The starting design is a 73-residue helical minibinder that lays its third helix against a bacterial CRISPR-associated protein of the Cse2 family, with further contacts from its second helix and the connecting loop.

Target sequence: MTKENDFMELYQAWKSLPNGSKAELRRCTKPDDLLEVPAFYRLFGGRGEKEWQKKAYQRLIFCLPCIEHTEQKISLGAALAGGRKGERPAVSESRMIQVIRNQTPNDMIQLRRILKQVEPKVHWPLMAKQLWYWDYNERSKRDLLEDFFINQSDK

Starting binder: SLSKREILEILRELLRKAKEDPGKRREYVEIALRDIGKQVRKINHLELESEEEIAIADAAVSALYEFEQMAKQ

The predicted pose of the binder on its target:
């Protein structure tokens, strides 16, 4: 669909950035840091007509440098729960709960720290939809936690 | 429960009434944020696959955002 194509175009634009621009984005520690980064505006490209949509693009671009896209339909919660049988989980249950308990922007800051540590393989269009509605949807945080717990391989 | 399209149409009607009737503006804002806002926040975003469904959901969020701005003024 057109929206999913837009999310994938954003992903491809990120992948195509020069290494210096990628480094600028990776150094951000909170969503609003992006507003001072030239590479953000190259990816943003005037997308989002409404202020809430511009904030949504901040969430997307804030998290995007820390994930790898897979065509396999793996949700973010499932990807963060993933581990080979017999391996320790990369993310503790308490860290996942901290994301849910925090409000904007701290929820995104905590999530981004987890993403930077794990560098999960995730189906980006699914994750992007989750982040797109993050501030306006009860299910974004609930689904993240549910998918994480349901998919823990070592429990 | 209300469909995504019904949610959007209610929000648009409330927004129109809030702009046309300043004396009841607070009442319309409260209904939108409290009652209809809950419906918007329960939309299952993972099931939004068609372009039309996504546009409806985005329009509903946009309308809700306008009410949030009205409440801060």
């Amino acid at each position: 669909m057109t929206k999913e194509n837009d999310f994938m175009e954003l992903y491809q634009a990120w992948k195509s950035l020069p290494n210096g621009s990628k480094a600028e984005l990776r150094r951000c520690t909170k969503p609003d840091d992006l507003l001072e980064v030239p590479a953000f505006y190259r990816l943003f490209g005037g997308r989002g007509e409404k202020e809430w949509q511009k904030k949504a693009y901040q969430r997307l671009i804030f998290c995007l440098p820390c994930i790898e896209h897979t065509e396999q339909k793996i949700s973010l919660g499932a990807a963060l729960a993933g581990g080979r049988k017999g391996e320790r989980p990369a993310v503790s249950e308490s860290r996942m709960i901290q994301v849910i308990r925090n409000q904007t922007p701290n929820d995104m800051i905590q999530l981004r720290r987890i993403l930077k540590q794990v560098e999960p393989k995730v189906h980006w269009p699914l994750m992007a939809k989750q982040l797109w509605y993050w501030d306006y949807n009860e299910r974004s945080k609930r689904d993240l936690l549910e998918d994480f717990f349901i998919n823990q391989s070592d429990k | 429960s209300l469909s995504k399209r019904e949610i959007l149409e209610i929000l648009r009607e409330l927004l129109r009434k809030a702009k046309e009737d300043p004396g009841k503006r607070r009442e319309y804002v409260e209904i939108a944020l409290r009652d209809i806002g809950k419906q918007v926040r329960k939309i299952n975003h993972l099931e939004l696959e068609s372009e039309e469904e996504i546009a409806i959901a985005d329009a509903a969020v946009s309308a809700l955002y306008e009410f949030e701005q009205m409440a801060k003024q």

Along the binder's third helix, Asp58 pairs with target Lys3, while Val61, Ser62 and Tyr65 gather around target Trp52. Binder Arg41 and the loop after it meet the target from Lys129 to Asp143. All structures and binding changes here are computed by a model, not measured. Each variant is made from the best design so far, called the baseline.

## Asp58Arg

Binder Asp58 forms a salt bridge with target Lys3, rests against Trp52 and hydrogen-bonds to Tyr133. Which is predicted to bind more tightly, the Asp58Arg variant or the starting design?

The starting design, by a wide margin. The model finds no reliable placement for the variant. A long, positive side chain probably repels target Lys3 and crowds its aromatic neighbours.

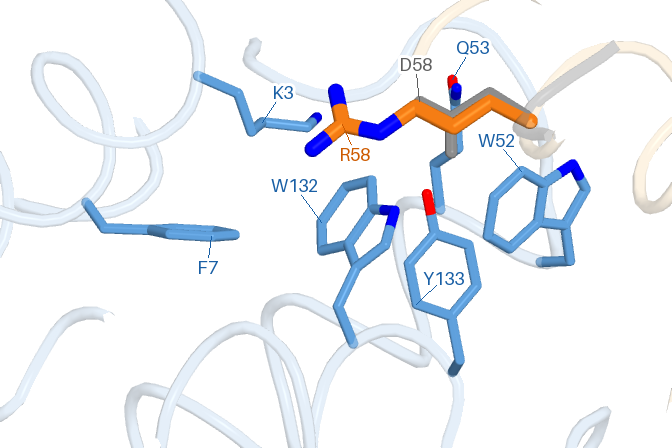
Asp58Arg overlaid on the starting pose, with the old side chain gray, the new one orange and target residues, including Lys3, Trp52 and Tyr133, blue. Here and below, any dashes link polar atoms that lie close in one sampled model; the text follows the consensus of the predictions, so the two can differ.

## Leu48Ala and Val61Leu

In the binder's loop, Leu48 hydrogen-bonds through its backbone to target Lys129, while Val61 sits against target Trp52 and Tyr136. Would Leu48Ala with Val61Leu make a stronger or a weaker candidate?

Much weaker, the prediction suggests. The binder no longer settles into a clear position, and this pair alone cannot tell us which mutation is responsible.

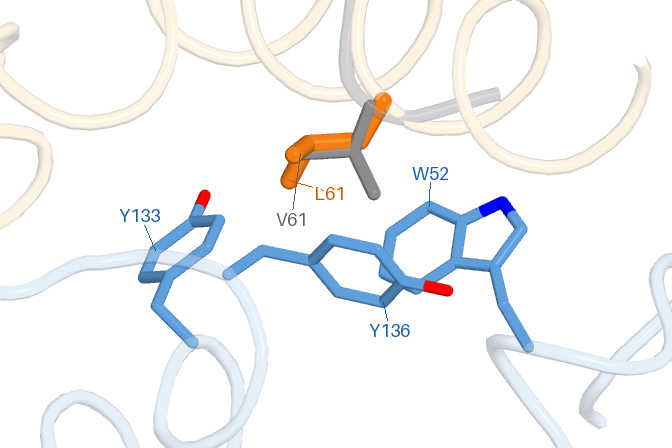
Val61Leu beside target Trp52, Tyr133 and Tyr136.

## Ile54Glu

Ile54, on the binder's third helix, leans on target Lys3. Does Ile54Glu give a better binder, a worse one or an equivalent?

A better one, as modelled, and it becomes the baseline. Glutamate keeps the Lys3 contact and adds a salt bridge to target Lys129. A negative charge seems well suited to this spot between lysines.

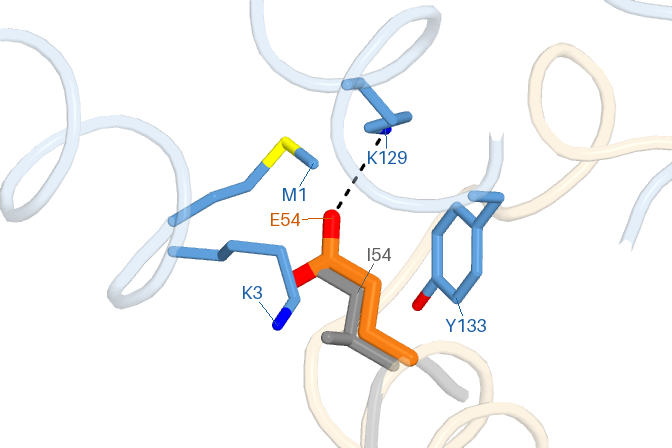
Ile54Glu with target Met1, Lys3, Lys129 and Tyr133.

## Asp58Thr

In the new baseline, binder Asp58 pairs with target Lys3, touches Trp52 and hydrogen-bonds to Trp132 and Tyr133. True or false: Asp58Thr strengthens binding?

False; predicted binding gets far weaker, and the variant has no dependable docking position. Threonine is small and polar, but it is uncharged and branched, so it probably cannot reproduce aspartate's network.

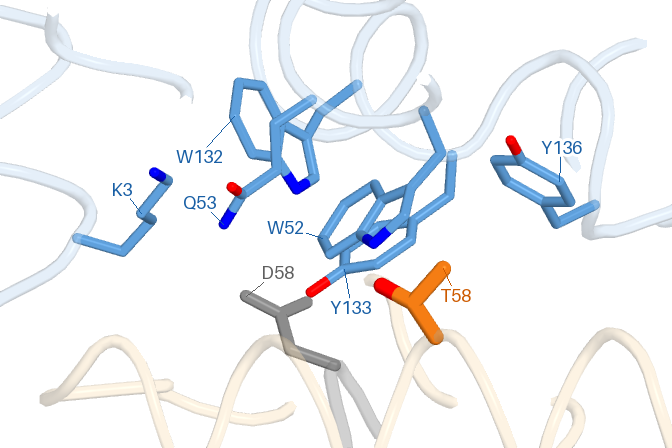
Asp58Thr among target Lys3, Trp52, Trp132 and Tyr133.

## Glu68Arg

Near the end of the binder's third helix, Glu68 hydrogen-bonds to target Tyr136. Does Glu68Arg improve binding, or is it a liability?

It is a predicted liability. Arginine lies against Tyr136 without the hydrogen bond, and binder His45 loses its packing against target Asn137. Glutamate can accept a hydrogen bond from a tyrosine hydroxyl and arginine's side chain cannot, which may explain the difference.

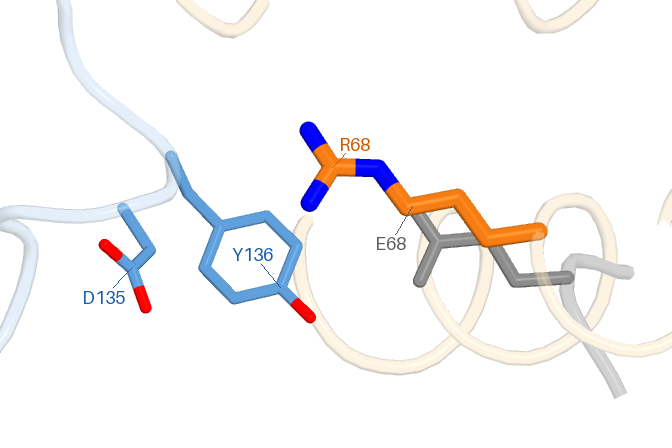
Glu68Arg next to target Asp135 and Tyr136.

## Glu54Val

Binder Glu54 touches target Lys3 and forms a salt bridge with Lys129. Set Glu54Val beside the baseline: which should hold the target more tightly?

The baseline, according to the model. Valine still touches Lys3, but the salt bridge disappears, as does the backbone hydrogen bond from binder Leu48 to target Lys129. As with the original isoleucine, hydrophobic contact alone appears to offer less than glutamate does.

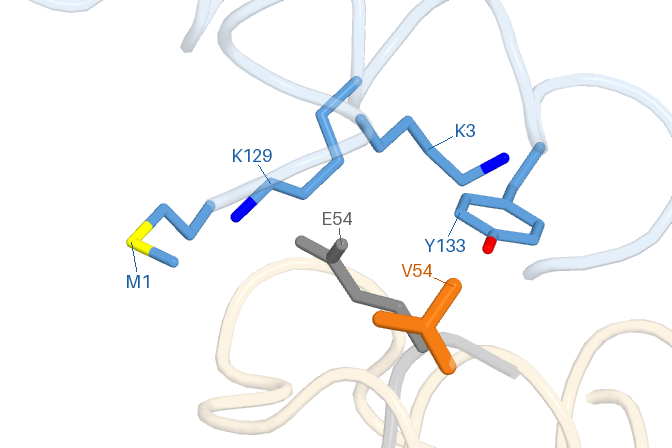
Glu54Val with target Met1, Lys3, Lys129 and Tyr133.

## Glu51Pro

Binder Glu51, early in the third helix, contacts target Met1 and Thr2 and hydrogen-bonds to the Thr2 backbone. Would Glu51Pro be a stronger or a weaker candidate?

Far weaker, the model suggests, and it cannot place the variant with any certainty. Proline removes the hydrogen bond and also restricts the backbone, so it may distort how this end of the helix meets the target.

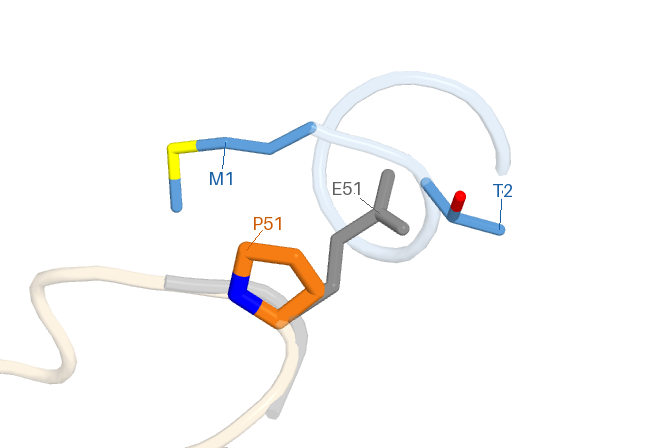
Glu51Pro overlaid on the baseline pose, near target Met1 and Thr2.

## Arg41Glu

Arg41, on the binder's second helix, lies against target Tyr136, hydrogen-bonds to the backbone of Asp135 and makes a backbone-to-backbone bond with Glu138. Is Arg41Glu better, worse or equivalent?

It is computed to be a much worse binder. Glutamate only grazes target Asn137 and Arg139, and binder Ser62 loses contact with target Lys50. The reversed charge is probably unwelcome near the acidic Asp135 and Glu138, and glutamate cannot replace arginine as a hydrogen-bond donor.

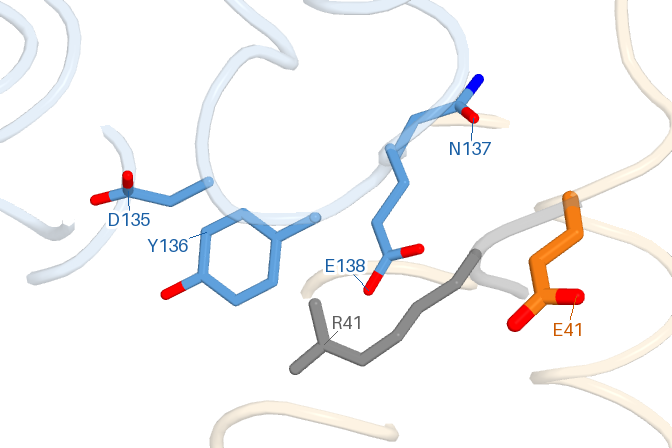
Arg41Glu alongside target Asp135, Tyr136, Asn137 and Glu138.

## Glu68Leu

Glu68Leu puts a hydrophobic side chain where the binder hydrogen-bonds to target Tyr136. True or false: this tightens binding?

False; modelled binding weakens sharply. Leucine hardly reaches Tyr136, and binder His45 loses its hydrogen bond and packing with target Asn137. Together with the arginine result, this suggests that position 68 favors a hydrogen-bond acceptor.

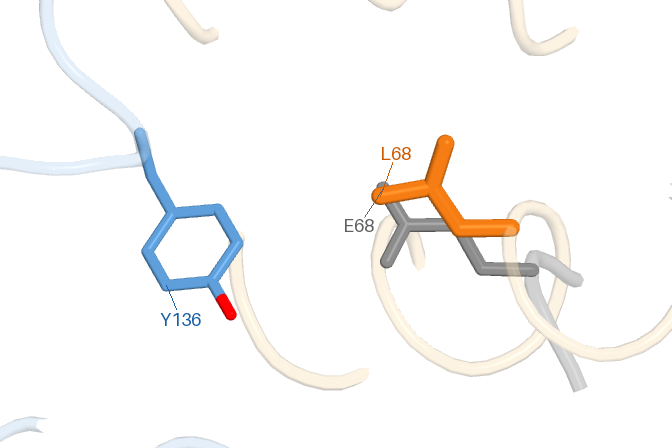
Glu68Leu beside target Tyr136.

## Leu46Gln and Glu68Arg

Leu46, in the binder's loop, rests against target Asp143, and binder Glu68 bonds to target Tyr136. Does combining Leu46Gln with Glu68Arg help binding or hurt it?

It hurts, in the prediction. Gln46 gains a hydrogen bond to Asp143, while Arg68 again touches Tyr136 without bonding to it. Glu68Arg was unfavorable alone and may account for the loss, but the glutamine's own effect is not isolated.

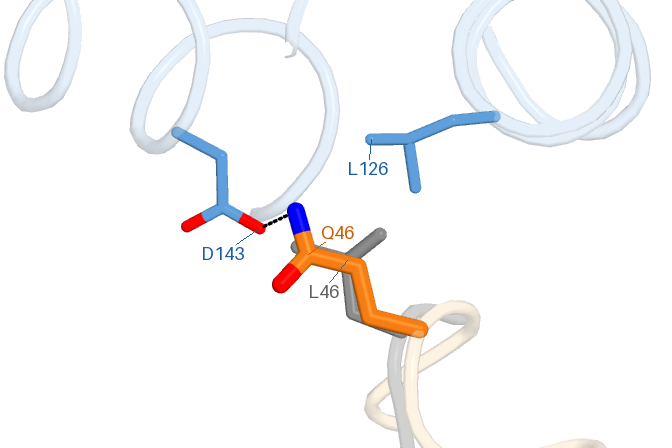
Leu46Gln with target Leu126 and Asp143.

## Leu48Lys and Tyr65Phe

Binder Leu48 bonds through its backbone to target Lys129 and touches Tyr133, while binder Tyr65 lies against the target's Glu51 and Trp52. Which should bind more tightly, the baseline or a variant with Leu48Lys and Tyr65Phe?

The prediction favors the baseline. Phe65 keeps the same neighbours, but Lys48 makes no lasting contact, although binder Glu49 picks up a salt bridge to target Lys129. Losing the leucine's contacts is the likelier cause, though neither mutation is tested alone.

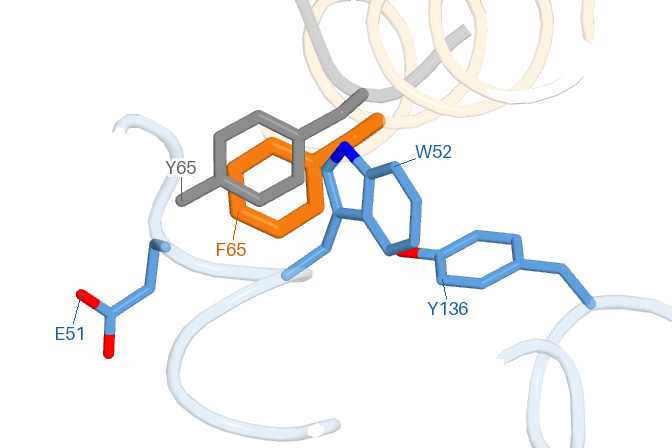
Tyr65Phe with target Glu51, Trp52 and Tyr136.

## Glu54Gln

Glu54Gln keeps the size of the binder residue that touches target Lys3 and pairs with Lys129, but removes its charge. Is this a stronger or a weaker candidate?

Much weaker, by the model's estimate. Glutamine still touches target Lys3 and hydrogen-bonds to its backbone and to Glu4. However, the salt bridge is gone, along with the hydrogen bond from binder His45 to target Asn137. Charge seems to matter here, though the contacts do not explain why glutamine costs more than valine.

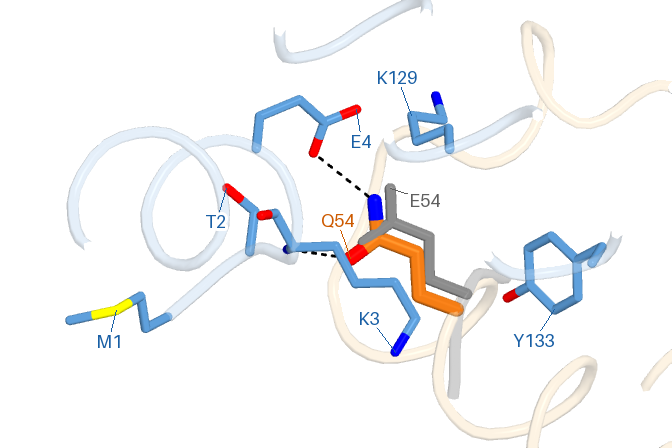
Glu54Gln among target Lys3, Glu4, Lys129 and Tyr133.

## Val61Leu

Binder Val61 nestles against target Trp52 and Tyr136. On its own, does Val61Leu make a better, worse or equivalent binder?

A far worse one, as computed, with no trustworthy bound arrangement. This mutation could therefore account for the earlier result with Leu48Ala. Leucine branches farther from the backbone than valine, and that shape may fit poorly among the aromatic rings.

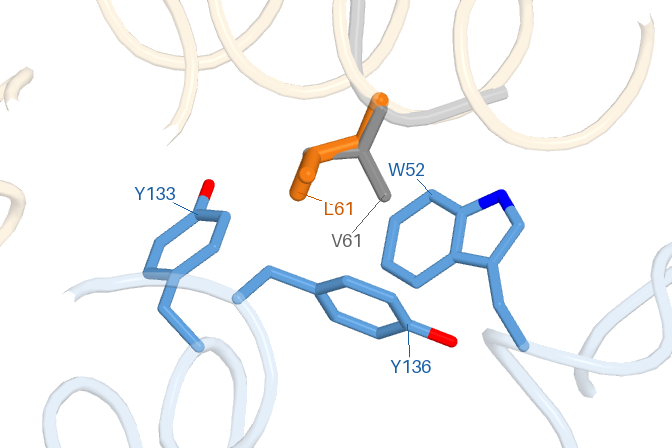
Val61Leu with target Trp52, Tyr133 and Tyr136.

## Glu51Ala and Val61Ile

Binder Glu51 touches target Met1 and bonds to the Thr2 backbone, while Val61 meets target Trp52 and Tyr136. True or false: Glu51Ala with Val61Ile strengthens binding?

True, predicted binding improves, and both mutations join Glu54 in the baseline. Ala51 keeps only the Met1 contact, Ile61 adds target Tyr133 to valine's partners, and binder Glu54 now touches target Thr2.

Unlike leucine, isoleucine adds bulk while keeping valine's branch next to the backbone, which may suit the site, but neither mutation can take sole credit. The hydrogen bond at position 51 looks dispensable, so proline's problem was more likely its backbone constraint.

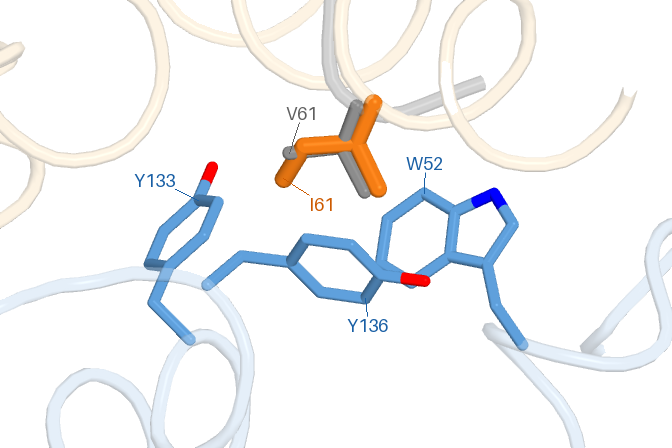
Val61Ile with target Trp52, Tyr133 and Tyr136.

## Ala51Gly

Binder Ala51 rests against target Met1. Is removing its methyl group with Ala51Gly an improvement or a liability?

Neither; the modelled effect is about neutral, and the baseline keeps alanine. Glycine merely brushes target Met1 and Thr2, suggesting that side-chain contact here contributes little.

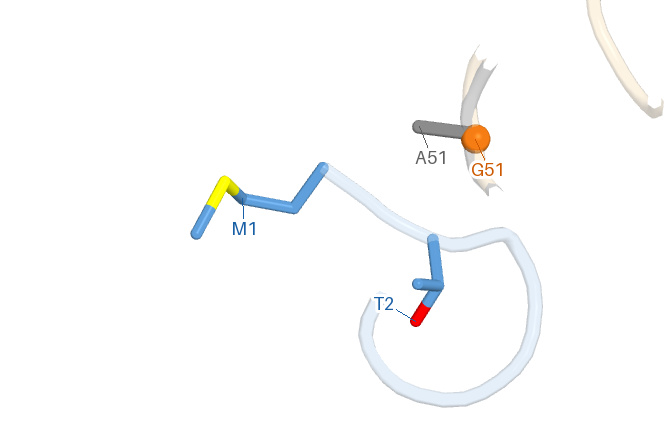
Ala51Gly near target Met1 and Thr2.

## His45Tyr

His45, in the binder's loop, sits against target Tyr133 and Asn137. Which is expected to bind more tightly, the His45Tyr variant or the baseline?

The variant, by a large predicted margin, so the mutation is kept. Tyrosine retains those contacts and also reaches target Tyr136, while binder Lys42 gains contact with target Glu138. The larger ring probably covers the target's tyrosines more fully.

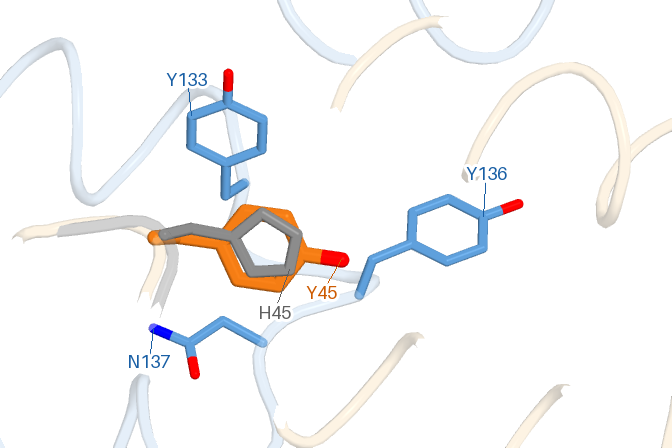
His45Tyr beside target Tyr133, Tyr136 and Asn137.

## What this target wants

The best design overall carries His45Tyr, Glu51Ala, Ile54Glu and Val61Ile. It is predicted to bind far better than the start, and its interface is modelled with confidence.

Final binder: SLSKREILEILRELLRKAKEDPGKRREYVEIALRDIGKQVRKINYLELESAEEEAIADAAISALYEFEQMAKQ

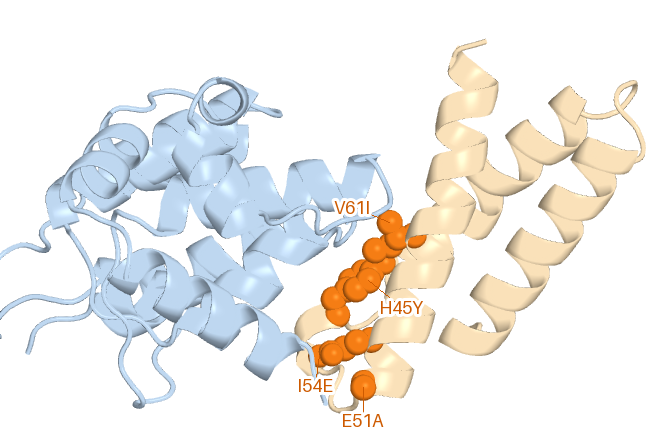
The final complex, with the target pale blue, the binder pale orange and side chains that differ from the start as orange spheres.

The predictions favor a binder that fits closely against target Trp52, Tyr133 and Tyr136. That means tyrosine at binder position 45 and a side chain branched near the backbone, isoleucine or valine, at 61. Leucine at 61 fares badly despite its similar chemistry.

Around that aromatic patch, they favor matched polar partners: binder Asp58 for target Lys3, Glu54 for target Lys129, Glu68 for target Tyr136, and Arg41 for the target backbone at Asp135. Every tested replacement of these residues lowers predicted binding, so their charges are best neither removed nor reversed. Binder Leu48 also seems worth keeping, on less direct evidence. Position 51 is more forgiving and accepts alanine or glycine, but the predictions argue against proline there.